Tuning a nanobody against a Prevotella transglycosylase

The surface this nanobody covers combines hydrophobic side chains with polar, often acidic, loops. It belongs to a transglycosylase SLT domain-containing protein from Prevotella. All structures and outcomes here are computed rather than measured, with each change judged by how a model rates the predicted interface.

Target sequence: MMLAFVSTGANAANENDDFDWSPVVDAIIHVESRGNANARNGQYVGVLQMSPTVVKAVNQILKQKGLKRRFSLADRYSVSKSREMFEIFMSYYNPNNSIEKAIRMWKGGTGYSIRATQKYFRKVMQHIDFD

Starting nanobody: QVQLVESGGGVVQPGRSLRLSCAASGSISSILVMGWYRQAPGKQRELVASIFKKKDRTNYADSVKGRFTISRDNSKNTMYLQMNSLKPEDTAVYYCYAQSYDKEPESVGGFYKYWGQGTQVTVSS

Numbering runs sequentially along each chain, not by an antibody scheme. Each variant changes the parent, the best nanobody so far.

Q: What happens with F to M at position 52, in CDR2, and F to Y at 111, in CDR3?

A: The pair is predicted to diminish binding sharply. The parent's F52 rests against target F19, P23 and F130, and its F111 against target I99, E100 and F121. The variant cannot be placed reliably, and neither change can be blamed alone.

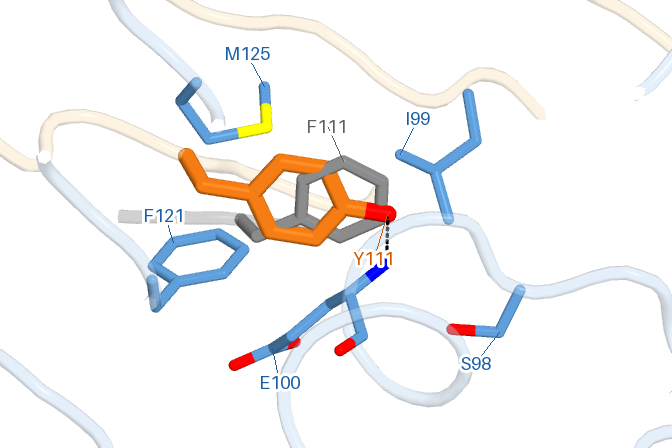
F to Y at 111 near target S98, I99 and F121, with the old side chain gray, the new orange and target residues blue. Each close-up shows one of several predicted models, with close polar atoms joined by dashes; a bond that most other predictions lack is treated as absent in the text.

Q: How about Y to W at position 101 and V to A at 108, both in CDR3?

A: Expected affinity is about the same, so the parent stays. Tryptophan keeps target M125 but loses F121, while alanine gives up packing and a backbone hydrogen bond with target Q118. Those contacts seem dispensable here.

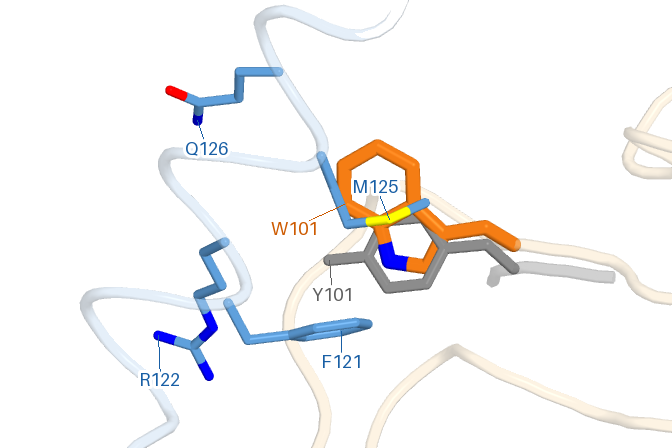
Y to W at 101, beside target F121 and M125.

Q: What if CDR3 takes Y to G at position 97 and G to S at 109?

A: This is predicted to boost binding, and both changes carry forward. Position 97 has no stable target contact before or after. Serine adds a hydroxyl and forms hydrogen bonds to target E100 and R104 that glycine lacked, a plausible but unisolated source of the gain.

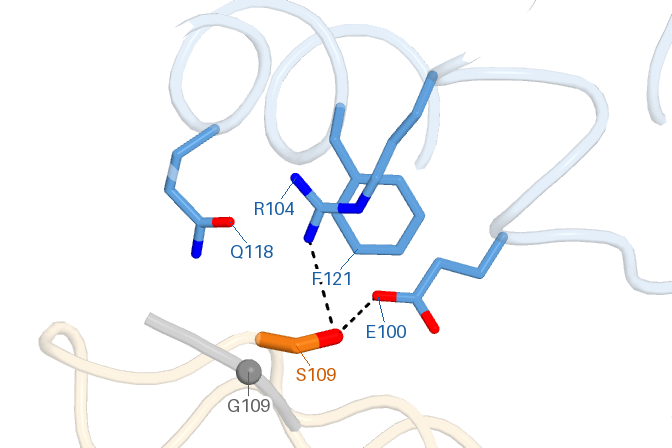
G to S at 109, beside target E100 and R104.

Q: What follows from S to N at position 50, in CDR2, and K to L at 103, in CDR3?

A: The variant is far less likely to bind, by the model, and has no convincing placement. The parent's S50 only grazes target F19, and its K103 target R122. Such light contacts explain little, though asparagine may be too bulky.

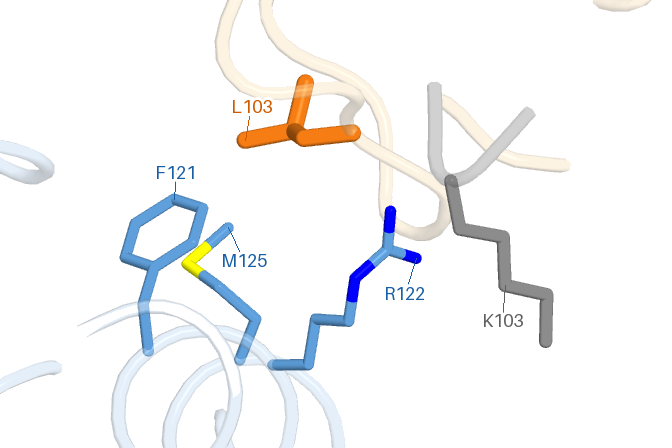
K to L at 103, near target R122 and M125.

Q: And E to D at position 106 with F to D at 111, in CDR3?

A: A much weaker binder is expected, with no dependable pose. The parent's E106 merely brushes target Q118 and R122. The likelier cost is at 111, where a ring lying against target I99 and F121 becomes a negative charge near target E100.

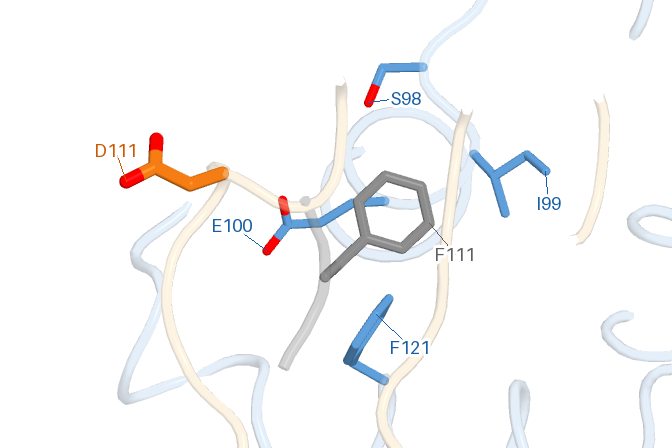
F to D at 111, overlaid on the parent's pose near target I99, E100 and F121.

Q: How does K to E at position 103 fare with S to N at 109?

A: It is expected to reduce affinity greatly. The complex becomes uncertain, and the parent's K103 hardly reaches target R122, which explains little. Asparagine may fail to reproduce serine's hydrogen bonds to target E100 and R104.

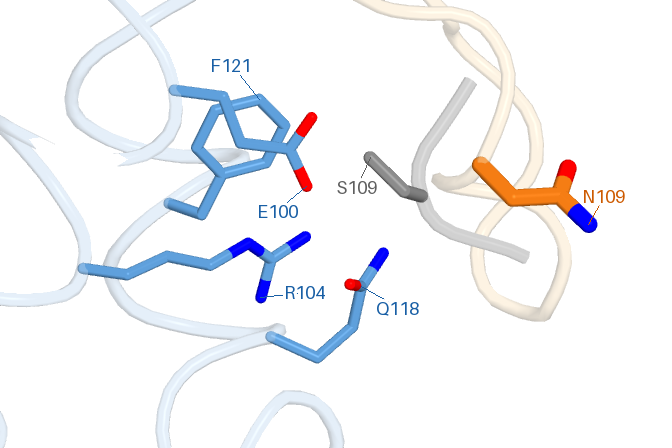
S to N at 109, near target E100 and R104.

Q: What about V to I at position 33, in CDR1, and R to L at 57, in CDR2?

A: By the model, binding becomes much less likely, and no clear pose emerges. Valine lightly touches target F19 and I99, while arginine packs against target P23 and forms a salt bridge with D20. Leucine cannot supply that charge, which may explain the loss.

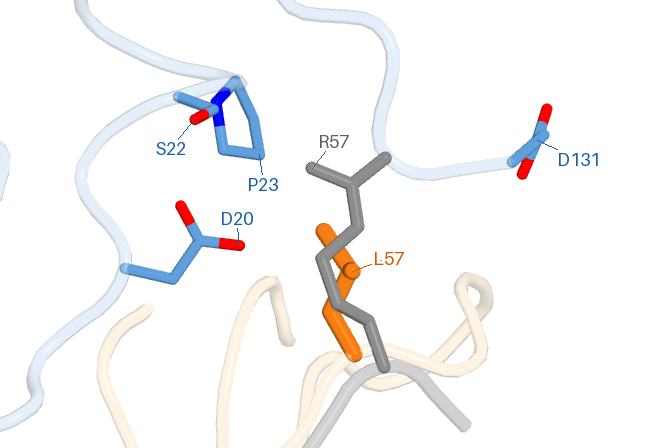
R to L at 57, near target D20 and P23.

Q: What comes of F to N at position 52 and S to Y at 109?

A: These changes are predicted to diminish binding severely, leaving the pose unresolved. Small, polar asparagine probably covers target F19, P23 and F130 poorly, and tyrosine may forfeit serine's hydrogen bonds to target E100 and R104.

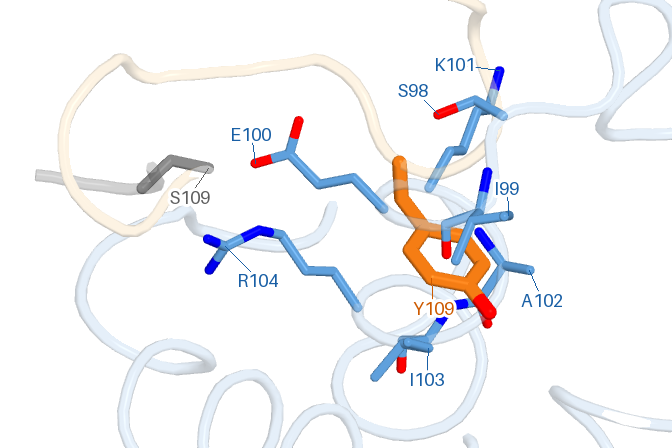
S to Y at 109, overlaid on the parent's pose near target E100 and R104.

Q: What if CDR2 takes S to A at position 50 and F to W at 52?

A: This variant is expected to be a stronger binder and becomes the parent. Alanine packs against target F19, which serine only grazed. Tryptophan keeps target F19 and P23, trades F130 for V24 and I99, and hydrogen-bonds to the D20 backbone. Binder V33 and N59 also gain contact with target F19. A small nonpolar residue beside a larger ring seems to suit this patch.

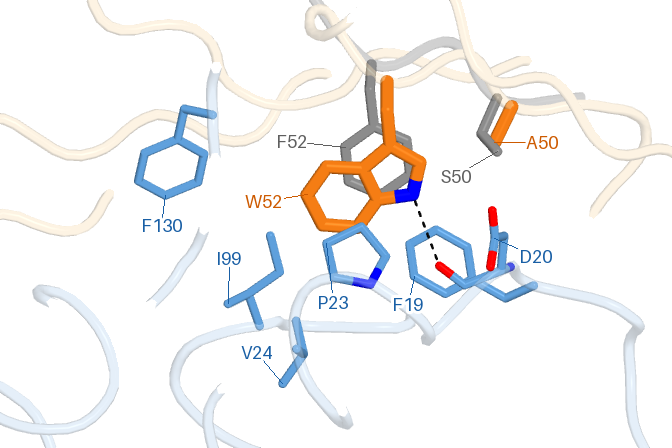
S to A at 50 and F to W at 52, with target F19, D20, P23, V24 and I99.

Q: How do Q to S at position 99 and F to N at 111, in CDR3, compare?

A: They are expected to reduce affinity steeply, with no trustworthy pose. The binder's Q99 hydrogen-bonds to the backbone of target N97 and I99, which serine may be too short to reach. Asparagine also removes the ring that covers target I99 and F121.

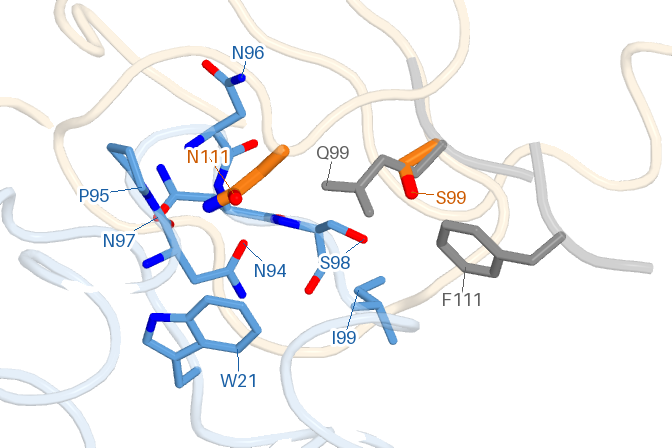
Q to S at 99 and F to N at 111, overlaid on the parent's pose near target N97, S98 and I99.

Q: What about L to I at position 32, in CDR1, with F to Y at 111?

A: The pair is expected to enhance affinity, and both changes are kept. Isoleucine retains target F130 and adds I99. Tyrosine still lies against target E100 and F121 and now hydrogen-bonds to S98 and the I99 backbone. Since tyrosine is accommodated here, methionine at 52 looks the likelier problem in the first variant, although the parents differ.

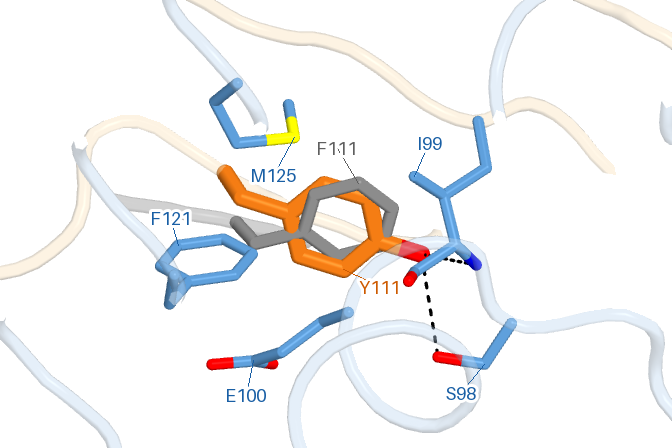
F to Y at 111, among target S98, I99, E100 and F121.

Q: What happens with S to W at position 109 and K to E at 113, in CDR3?

A: Predicted binding is essentially unchanged, and the parent stays. Serine by now only skims target F121, whereas tryptophan reaches R122 and Q126. Glutamate swaps lysine's hydrogen bond to the target N96 backbone for one to S98, but sits near the like-charged E100. Gains and costs may cancel.

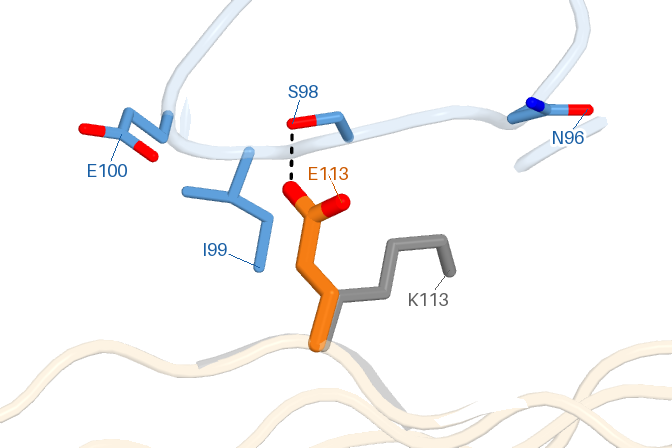
K to E at 113, near target N96, S98 and E100.

Q: How about I to P at position 32 and Y to R at 101?

A: Binding is predicted to fall off sharply, and the nanobody finds no settled position. The parent's I32 lies against target I99 and F130, and its Y101 against target M125 and F130. Proline may distort CDR1, while arginine would bring a charge to a hydrophobic patch.

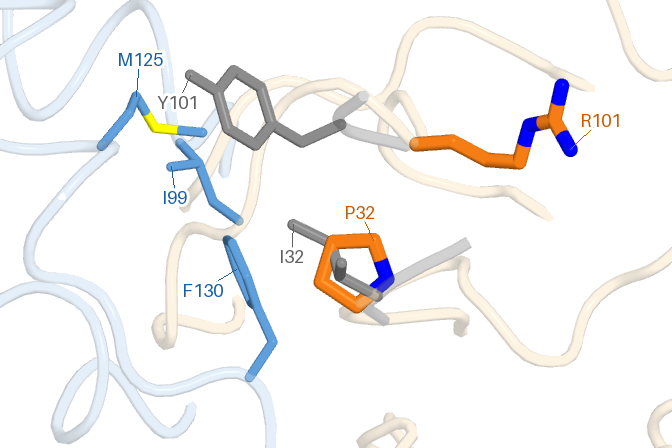
I to P at 32 and Y to R at 101, overlaid on the parent's pose near target I99, M125 and F130.

Q: And K to W at position 53 with K to N at 54, in CDR2?

A: A weaker binder is expected. The parent's K53 is marginal at the interface, but its K54 lies along target D129, F130 and D131, forming a salt bridge with D129. Neither replacement holds a steady contact, suggesting that lysine helps engage this acidic tail.

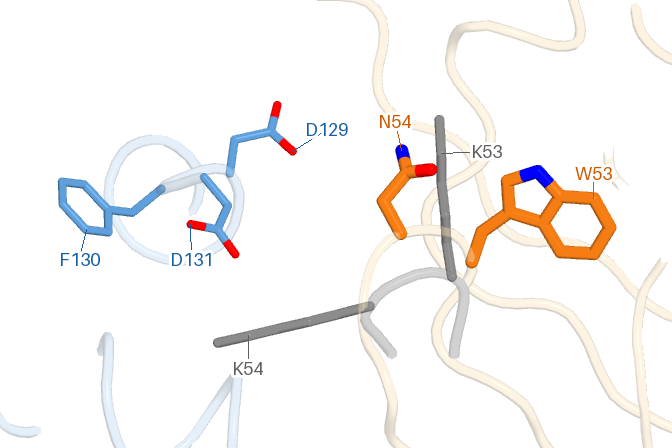
K to W at 53 and K to N at 54, near target D129, F130 and D131.

Q: What follows from K to R at position 54 and Q to D at 99?

A: By the model, this variant is far less likely to bind, and it adopts a different pose. Arginine keeps the positive charge yet loses the target's tail. Aspartate meets target Y92 in place of the N97 and I99 backbone, so glutamine may have helped fix the original orientation.

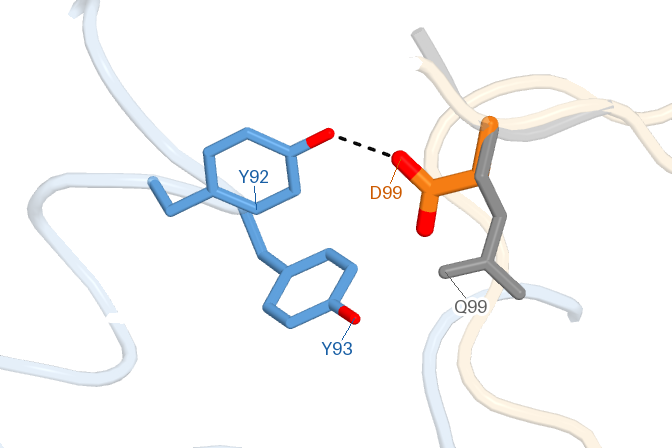
Q to D at 99 near target Y92 and Y93, with the parent overlaid on the variant's pose.

Q: What if K to R at position 54 comes with Y to P at 101?

A: This is expected to reduce affinity greatly. Arginine touches only target D131, losing the D129 salt bridge, and proline keeps target M125 but loses F130. Binder Y111 also gives up its hydrogen bond to target S98. Proline may reshape CDR3, but either change could be responsible.

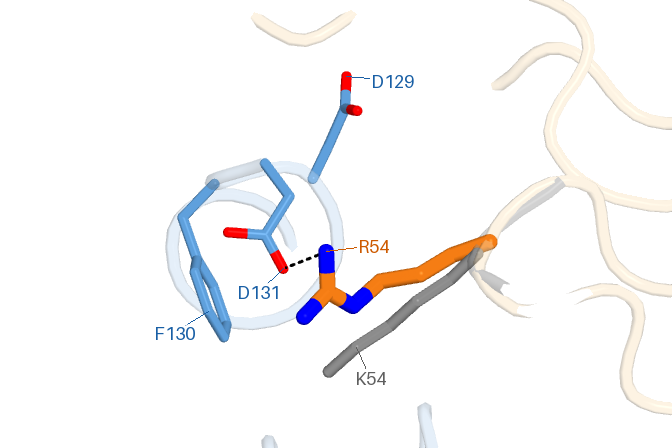
K to R at 54, near target D129, F130 and D131.

The best nanobody overall is predicted to bind far more strongly than the starting one. It carries L to I at position 32, S to A at 50, F to W at 52, Y to G at 97, G to S at 109 and F to Y at 111.

Final nanobody: QVQLVESGGGVVQPGRSLRLSCAASGSISSIIVMGWYRQAPGKQRELVAAIWKKKDRTNYADSVKGRFTISRDNSKNTMYLQMNSLKPEDTAVYYCGAQSYDKEPESVSGYYKYWGQGTQVTVSS

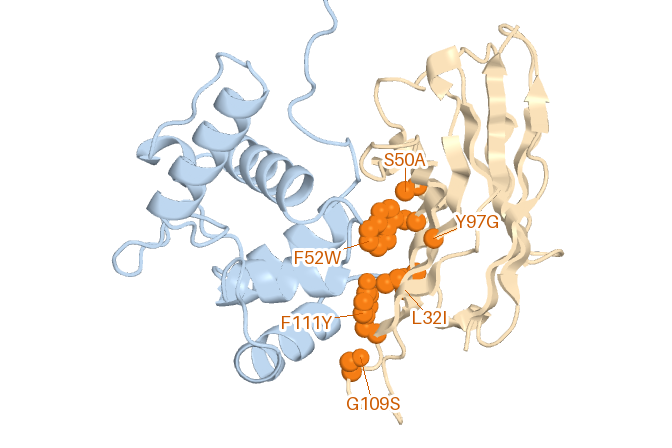
The final complex, with the target pale blue, the nanobody pale orange and side chains that differ from the start as orange spheres.

The predictions favor nonpolar cover for the target's hydrophobic residues: tryptophan at binder position 52 with a small alanine at 50 over target F19, isoleucine at 32 against target I99 and F130, and an aromatic ring at 101 on target M125. At binder position 111 they favor tyrosine, which both covers target F121 and hydrogen-bonds to the neighboring loop.

They also favor keeping the binder's polar anchors: Q99 for the backbone of target N97 and I99, R57 for target D20 and K54 for target D129. Variants to avoid are those that lose a ring at 52, 101 or 111, shorten Q99, put proline at 32 or 101, or replace R57 or K54, even when arginine preserves the charge at 54. Because the changes came in pairs, each single-position preference remains an inference.